Researcher: The target is a transglutaminase-like superfamily protein from Clostridia: MKMIQEICNQLKEELLDNGYEYGFFLNGKTYRPDMSEGFDRKFYGRLLAEYRIQNPRDTKKAKVGTCHDIVVLMKAILDEQNIPSKIWLIHNRKHGKFHSVLTFYAENKTIYLELTPQSKKPWYGKELVFDNEQSFISEYSKDGCEVIEITSDVVIGEAPMFVLSRMEQ

The starting binder is a nanobody: EVQLVESGGGLVQAGGSLRLSCAASGFTFSDYAMYWYRQAPGKQRVVVASISTRGITAYSNSVKGRFTISRDNAKNTVYLQMNSLKPEDTAVYYCARLSDGTGYYKLHWGQGTQVTVSS

This is the structural model for those sequences.
């Protein structure tokens, strides 16, 4: 638990304390959703058609990222410390929603820490510790959600085809 | 009424080429990103290519380098040029755009056009 806390504190220091915002950076311009009227069709249309998964360096410099960019940055930080981690897609089929999350592995536990900016999840910024990976998968497979490992499918500079291929499945 | 009508499918030999078209009506075509999907027999419908309102393209790894998506906003048409076709490209090909309705990742689909690649 002490090693887990130290790892989580490093991630939180980077991602909670540095003014990161939800959105993406493209050709010198930042795009963020306008939440004032609910679903922002223009933002999500651009996200689905133009967005490319950001290099961690650019995410850190611009302080803006989608859930995909945040988990890529988290993985880069963890990889530098030789801490094993995986990236997952949570697909809520009922509501047509996608979310990328990361687990890391330390002290024989599976740890999920939600750090995507402006998350409304009640566990945002709080490490969730699971006895094993299957317990994590089982927890987030409830209510018609599918949990898919996408570690090898998340490629810097590419469109998130793993989302596009699962739309209306 | 949003309508997407695919055409240009057919039977083609492996190594051959085919050009699909999707005629759009009932909406301001230039305001929407457009997509090609395909569904092989017994498989899930999967994305092949996308093109943004500004002409930015993306491709699945299985077609990258062989397929080219393009659009002509004056004709309200999106195209898929398919080169170096393989038997595994056999599928029904669908044109799609993002729905205006509720839900973040809902698509409006065309009827589809069959592409069959013989070995």
């Amino acid at each position: 638990m002490k090693m887990i806390q130290e790892i989580c504190n490093q991630l939180k220091e980077e991602l909670l304390d540095n003014g990161y915002e939800y959105g993406f950076f493209l050709n010198g311009k930042t795009y963020r959703p306008d939440m004032s009227e609910g679903f922002d069709r223009k933002f999500y249309g651009r996200l689905l058609a133009e967005y490319r998964i950001q290099n961690p360096r650019d995410t850190k410099k611009a302080k803006v990222g989608t859930c995909h960019d945040i988990v890529v940055l988290m993985k880069a930080i963890l990889d530098e410390q030789n801490i094993p981690s995986k990236i997952w897609l949570i697909h809520n089929r009922k509501h047509g929603k996608f979310h990328s999350v990361l687990t890391f592995y330390a002290e024989n536990k599976t740890i999920y820490l939600e750090l995507t900016p402006q998350s409304k999840k009640p566990w945002y910024g709080k490490e969730l510790v699971f006895d094993n990976e299957q317990s994590f998968i089982s927890e987030y497979s409830k209510d018609g959600c599918e949990v898919i490992e996408i570690t090898s499918d998340v490629v810097i500079g590419e469109a998130p085809m793993f989302v596009l291929s699962r739309m209306e499945q | 009424e949003v309508q997407l009508v695919e055409s240009g499918g057919g039977l083609v030999q492996a190594g051959g080429s085919l050009r699909l078209s999707c005629a759009a009506s009932g909406f301001t075509f230039s305001d929407y990103a457009m997509y090609w999907y395909r569904q092989a027999p017994g498989k899930q419908r999967v994305v092949v290519a996308s093109i943004s309102t500004r002409g930015i393209t993306a491709y699945s790894n299985s077609v990258k380098g062989r397929f080219t998506i393009s659009r002509d906003n004056a004709k309200n048409t999106v195209y898929l040029q398919m080169n170096s076709l393989k038997p595994e490209d056999t599928a029904v090909y669908y044109c799609a755009r993002l729905s205006d309705g509720t839900g973040y990742y809902k698509l409006h689909w065309g009827q589809g056009t069959q592409v069959t690649v013989s070995s």

Where do they meet?

Modeller: All structures and binding outcomes here are computed, not measured. Numbering runs sequentially along each chain, without an antibody scheme. The binder's framework covers target Met161, Leu164 and Ser165. Its CDR2 loop gathers around target Glu50, while CDR3 reaches target Arg41, Phe98 and Met167.

Researcher: In CDR3, does putting glycine in place of Thr102, with asparagine in place of both Gly103 and Tyr105, undermine what the starting design does well?

Modeller: No, it is predicted to build on it. Tyr105 lies against target Leu48, Phe98 and Met167. Asn105 keeps Phe98 and hydrogen-bonds to target His91 and the Glu168 backbone, while Gly102 and Asn103 only graze the surface. The polar bonds may help, though the swaps share the credit. This candidate becomes the parent for further swaps.

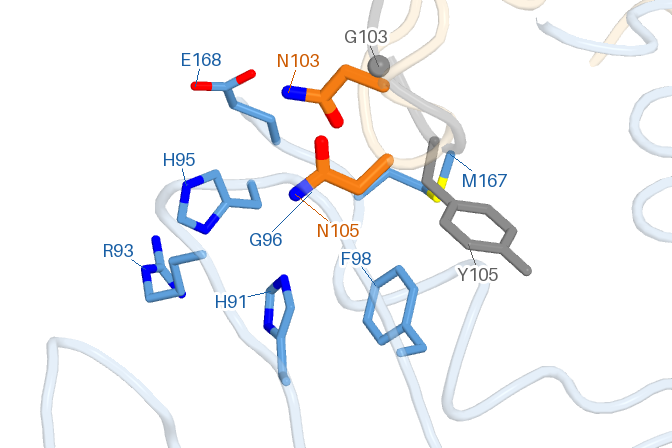
Asparagine in place of Tyr105 and Gly103, old side chains gray and new orange, with target His91, His95, Phe98 and Glu168 in blue. Only one of the repeated predictions is pictured each time, with dashes for its possible hydrogen bonds; the discussion ignores those that don't recur across predictions.

Researcher: Would arginine in place of Ser52, in CDR2, hurt how the binder sticks?

Modeller: Yes, it's predicted to hurt badly. Serine fits against target Ala49 and hydrogen-bonds to Glu50. With arginine, no reliable binding arrangement emerges, perhaps because its bulk outweighs its complementary charge.

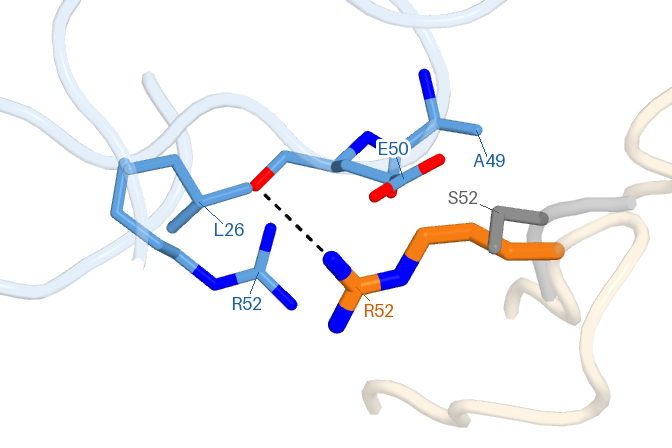
Arginine in place of binder Ser52, with target Ala49, Glu50 and Arg52.

Researcher: Is threonine in place of Asp100, in CDR3, affinity-enhancing, affinity-reducing or neutral?

Modeller: Affinity-enhancing, by prediction. Threonine gives up aspartate's salt bridge to target Arg41, but binder Asp31 gains bridges to target Lys42 and Arg46. A neutral residue may let the loops settle better on this basic patch. The swap carries forward.

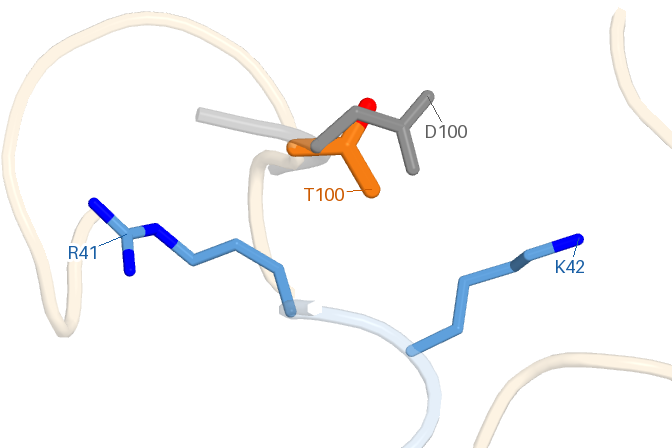
Threonine in place of Asp100, with target Arg41 and Lys42.

Researcher: Do glycine in place of Ser52, threonine in place of Arg54 and glutamine in place of Gly102 improve binding?

Modeller: No, predicted binding is worse. In CDR2, Thr54 hydrogen-bonds to target Glu50, but Arg54's salt bridge and Ser52's hydrogen bond to it disappear. Position 102 also loses its backbone bond to target Arg41. Any of these losses could matter.

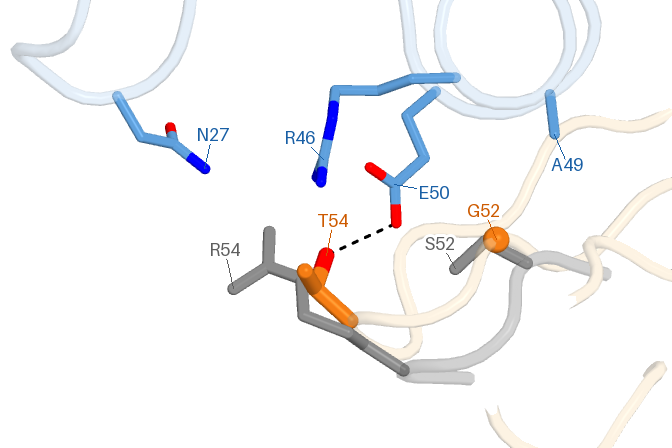
Threonine in place of Arg54 and glycine in place of Ser52, with target Ala49 and Glu50.

Researcher: Does isoleucine in place of Tyr104, in CDR3, sacrifice binding strength?

Modeller: No, predicted strength improves. Tyrosine touches target Phe39, Arg41 and Lys97 and makes a backbone bond with His95, whereas isoleucine rests on target Tyr44. A compact hydrophobic side chain may fit better here. This is the new parent.

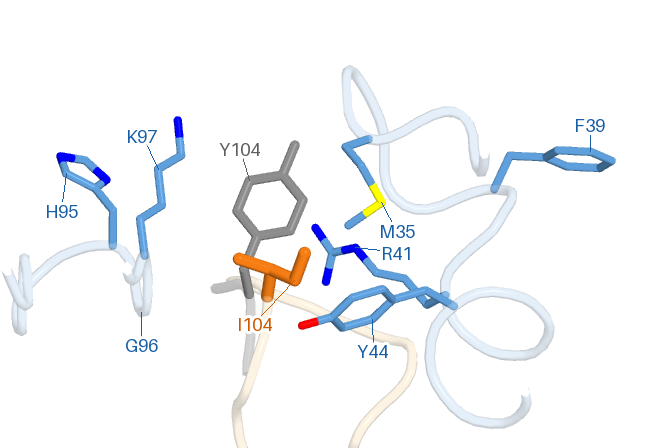
Isoleucine in place of Tyr104, with target Phe39, Arg41, Tyr44 and Lys97.

Researcher: In CDR2, do isoleucine in place of Ser50, leucine in place of Ile56 and phenylalanine in place of Tyr59 undermine the parent?

Modeller: Yes, severely, in the prediction. Ile50 adds hydrophobic contact with target Ala49, Met161 and Leu164, and the other two keep their partners. However, binder Asp31 and Tyr32 let go of target Lys42. Added bulk may disturb the fit, but no single swap can be blamed.

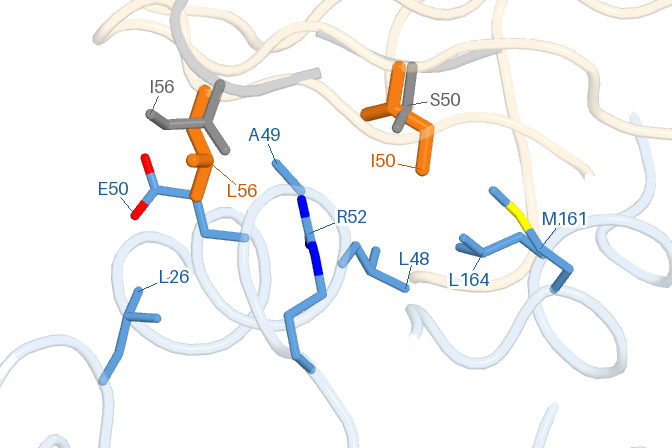
Isoleucine in place of Ser50 and leucine in place of Ile56, with target Ala49, Glu50, Met161 and Leu164.

Researcher: Would glutamate in place of Tyr59 hurt?

Modeller: Yes, it's expected to hurt greatly. Both residues merely brush target Met161, while binder Asn103 loses bonds to target Arg41 and Lys94. The local contacts don't explain so large a drop.

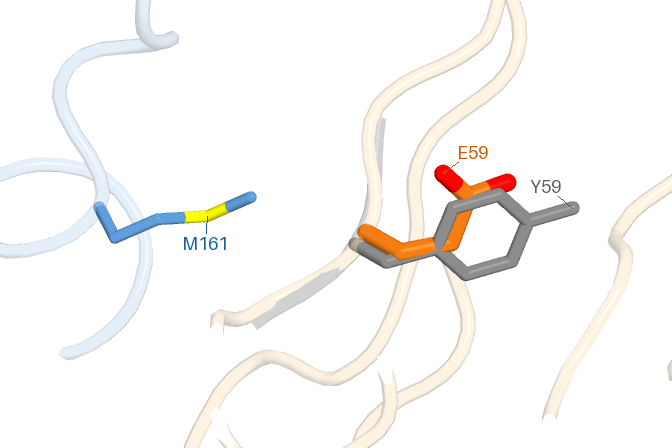
Glutamate in place of Tyr59, with target Met161.

Researcher: How would you classify phenylalanine in place of Tyr35, tyrosine in place of Arg54 and aspartate in place of Lys106?

Modeller: As strongly affinity-reducing in the model, with no dependable complex. In the parent, CDR1's Tyr35 leans on target Leu164, while Arg54 and CDR3's Lys106 pair with target Glu50 and Glu168. Removing both positive charges is a plausible cause.

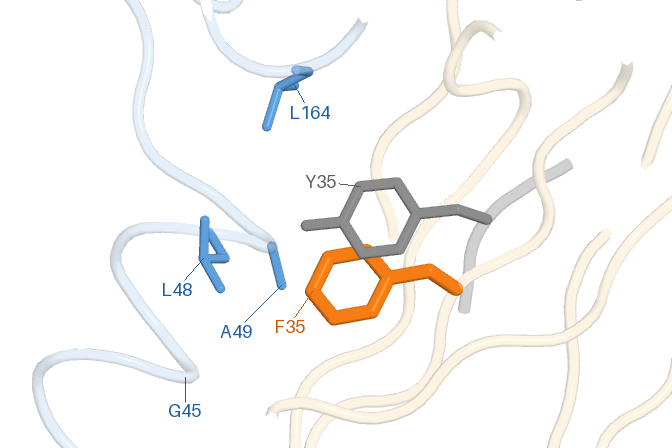
Phenylalanine in place of Tyr35, with target Leu48, Ala49 and Leu164.

Researcher: Does tyrosine in place of Asn105 make it bind better?

Modeller: No, computed binding is far worse. The ring still contacts target Phe98 and Met167 but lacks asparagine's hydrogen bonds to target Tyr44 and the Gly96 backbone. This lone reversal suggests that the small amide matters in its own right.

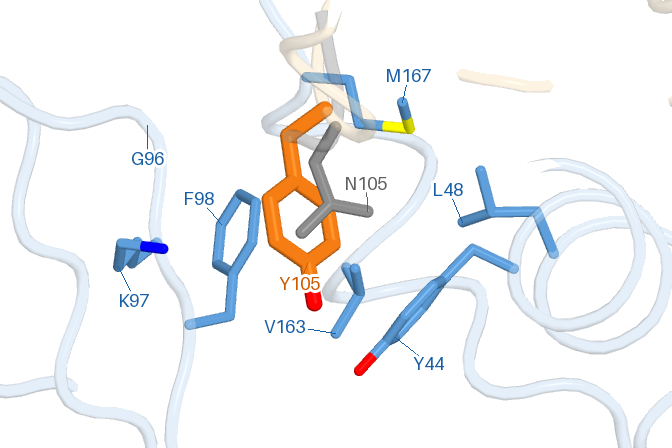
Tyrosine in place of Asn105, with target Tyr44, Gly96, Phe98 and Met167.

Researcher: Does serine in place of Asn103 sacrifice strength?

Modeller: No, predicted strength is about the same. Serine keeps the backbone bond to target Arg41 and the contact with His95, so asparagine's bond to target Lys94 looks dispensable. The parent keeps Asn103.

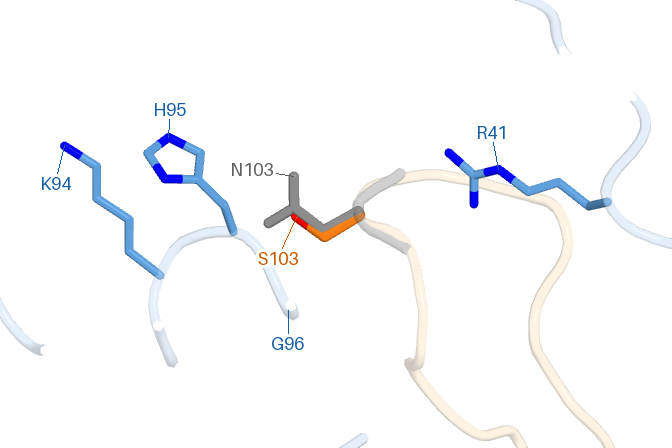
Serine in place of Asn103, with target Arg41, Lys94 and His95.

Researcher: In CDR3, do asparagine in place of Leu98, serine in place of Asn103 and tyrosine in place of Ile104 undermine the parent?

Modeller: Yes, modelled binding falls sharply. Position 98 trades target Met167 for Gly45, and although Tyr104 gains aromatic neighbours, binder Asn105 loses its bond to target Tyr44. Serine alone is tolerated, so suspicion falls on the lost leucine and restored tyrosine.

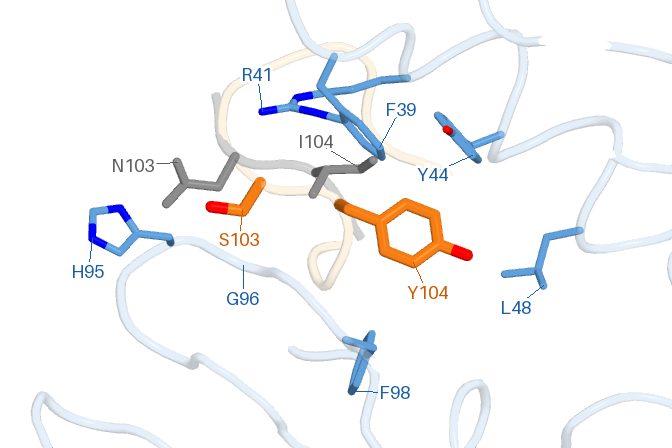
Tyrosine in place of Ile104 and serine in place of Asn103, with target Phe39, Tyr44, His95 and Phe98.

Researcher: Would valine in place of Tyr35 hurt?

Modeller: Yes, a large loss is predicted. Valine seems too short to reach target Leu164 as tyrosine does. The binder shifts, giving up contacts with target Lys42 and Ser165.

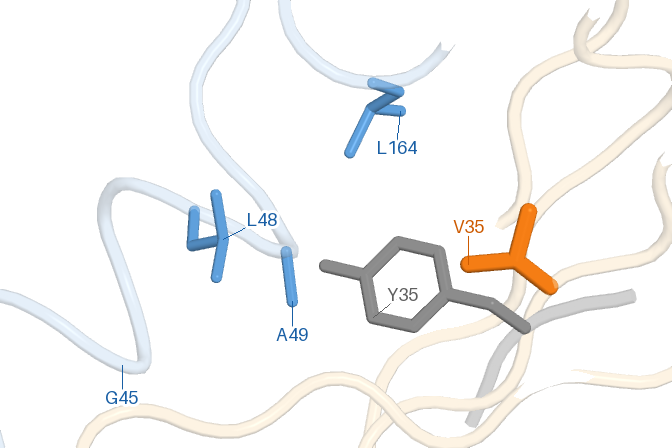
Valine in place of Tyr35, with target Leu48, Ala49 and Leu164.

Researcher: Classify arginine in place of Ser50, aspartate in place of Gly101 and threonine in place of Asn103.

Modeller: Strongly affinity-reducing, by prediction, with no trustworthy placement on the target. Binder Ser50 and Gly101 skim target Ala49 and Arg41 respectively. Larger, charged residues may not fit, though the effects can't be separated.

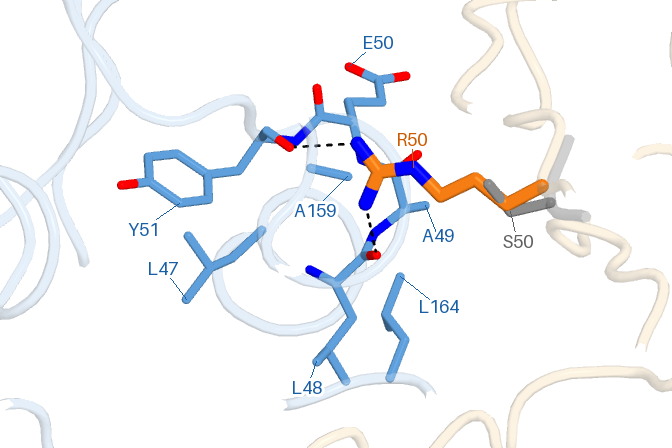
Arginine in place of Ser50, with target Leu48, Ala49, Glu50 and Leu164.

Researcher: Do aspartate in place of Thr100, tryptophan in place of Ile104 and serine in place of Lys106 improve binding?

Modeller: No, it's expected to be much worse. Asp100 regains its bridge to target Arg41, but tryptophan leaves target Tyr44 for Phe39 and Leu48. Serine loses lysine's bridge to target Glu168 and its bond to the Arg93 backbone. All three swaps may contribute.

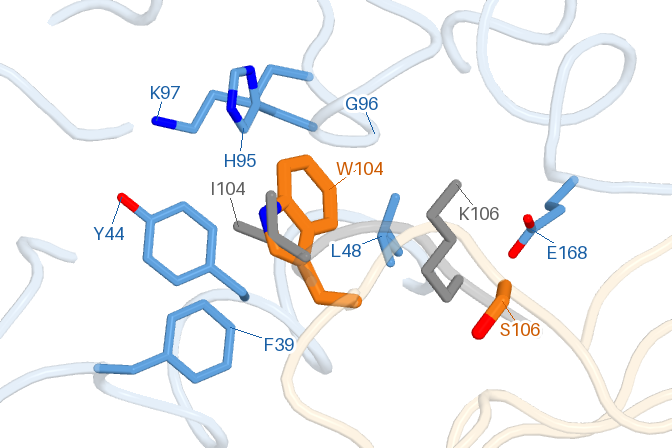
Tryptophan in place of Ile104 and serine in place of Lys106, with target Phe39, Tyr44, Leu48 and Glu168.

Researcher: Do serine in place of Arg54, valine in place of Ile56 and aspartate in place of Gly102 sacrifice strength?

Modeller: Yes, a great deal of predicted strength. The shorter CDR2 side chains lose the salt bridge and packing with target Glu50, and position 102 loses its backbone bond to target Arg41. Both loops probably hold less firmly.

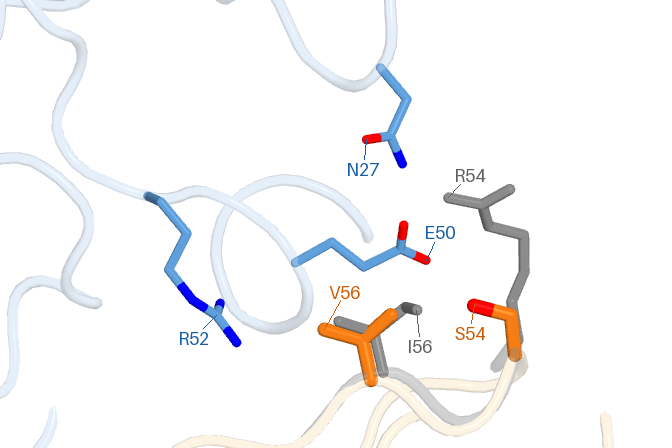
Valine in place of Ile56 and serine in place of Arg54, with target Asn27, Glu50 and Arg52.

Researcher: Does tyrosine in place of Asp31, in CDR1, undermine the parent?

Modeller: Yes, heavily, according to the prediction. Tyrosine lies against target Lys42 but cannot replace aspartate's salt bridge, and binder Gly102 and Asn103 lose their backbone bonds to target Arg41. The charge appears important.

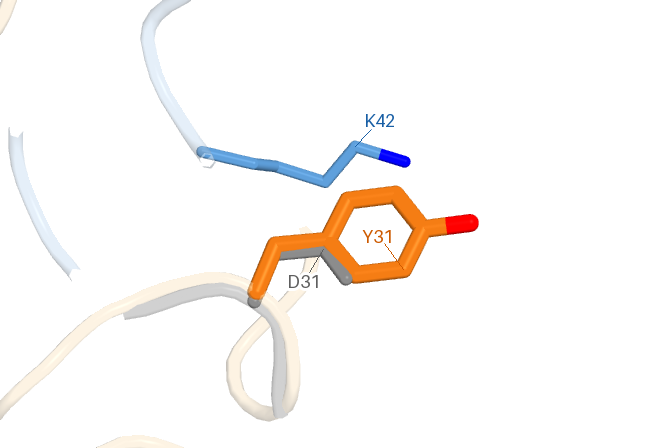
Tyrosine in place of Asp31, with target Lys42.

Researcher: Would asparagine in place of Gly101, in CDR3, hurt?

Modeller: Yes, it's predicted to hurt a lot. Neither residue makes much contact, but binder Tyr32 and Thr53 come away from target Lys42 and Arg46. Glycine may permit a loop shape that asparagine disfavors.

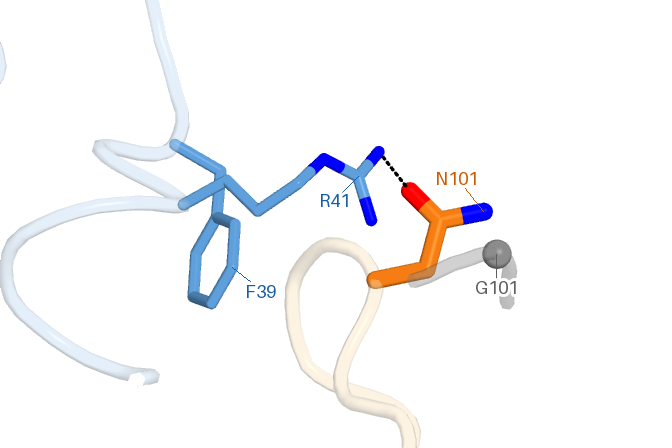
Asparagine in place of Gly101, with target Phe39 and Arg41.

Researcher: Which candidate is best overall?

Modeller: The one carrying Thr100, Gly102, Asn103, Ile104 and Asn105. Its interface is confidently modelled, and it is predicted to bind far better than the start: EVQLVESGGGLVQAGGSLRLSCAASGFTFSDYAMYWYRQAPGKQRVVVASISTRGITAYSNSVKGRFTISRDNAKNTVYLQMNSLKPEDTAVYYCARLSTGGNINKLHWGQGTQVTVSS

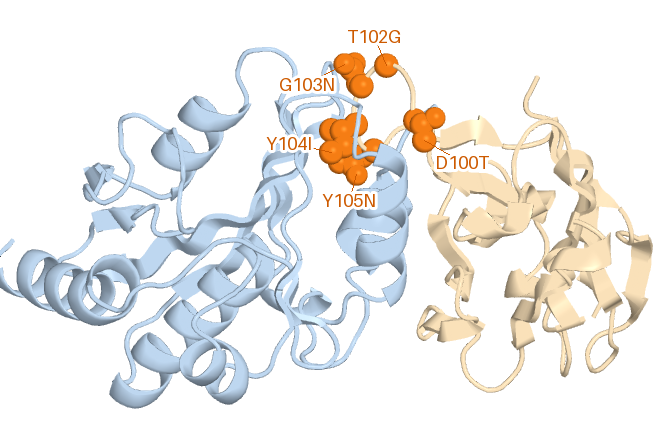
The final complex, target pale blue and binder pale orange, with side chains that differ from the start as orange spheres.

Researcher: What does this target want from a binder?

Modeller: The predictions favor a CDR3 with neutral threonine at 100, glycine at 101, a small polar residue at 103, a compact hydrophobe at 104 against target Tyr44, and a hydrogen-bonding amide at 105. They also favor acidic Asp31 facing target Lys42, aromatic Tyr35 reaching target Leu164 beside the framework contacts, and small, polar Ser52 at target Glu50. Binder Gly102 looks worth keeping, as do Arg54 and Lys106 opposite target Glu50 and Glu168, though that evidence comes from combined swaps.

They argue against large rings at 104 and 105, glutamate at 59, arginine at 52 and probably bulk at 50. Avoid chasing one new contact at the expense of the rest: many poorer candidates lose their hold on target Lys42, even when the swap lies in another loop.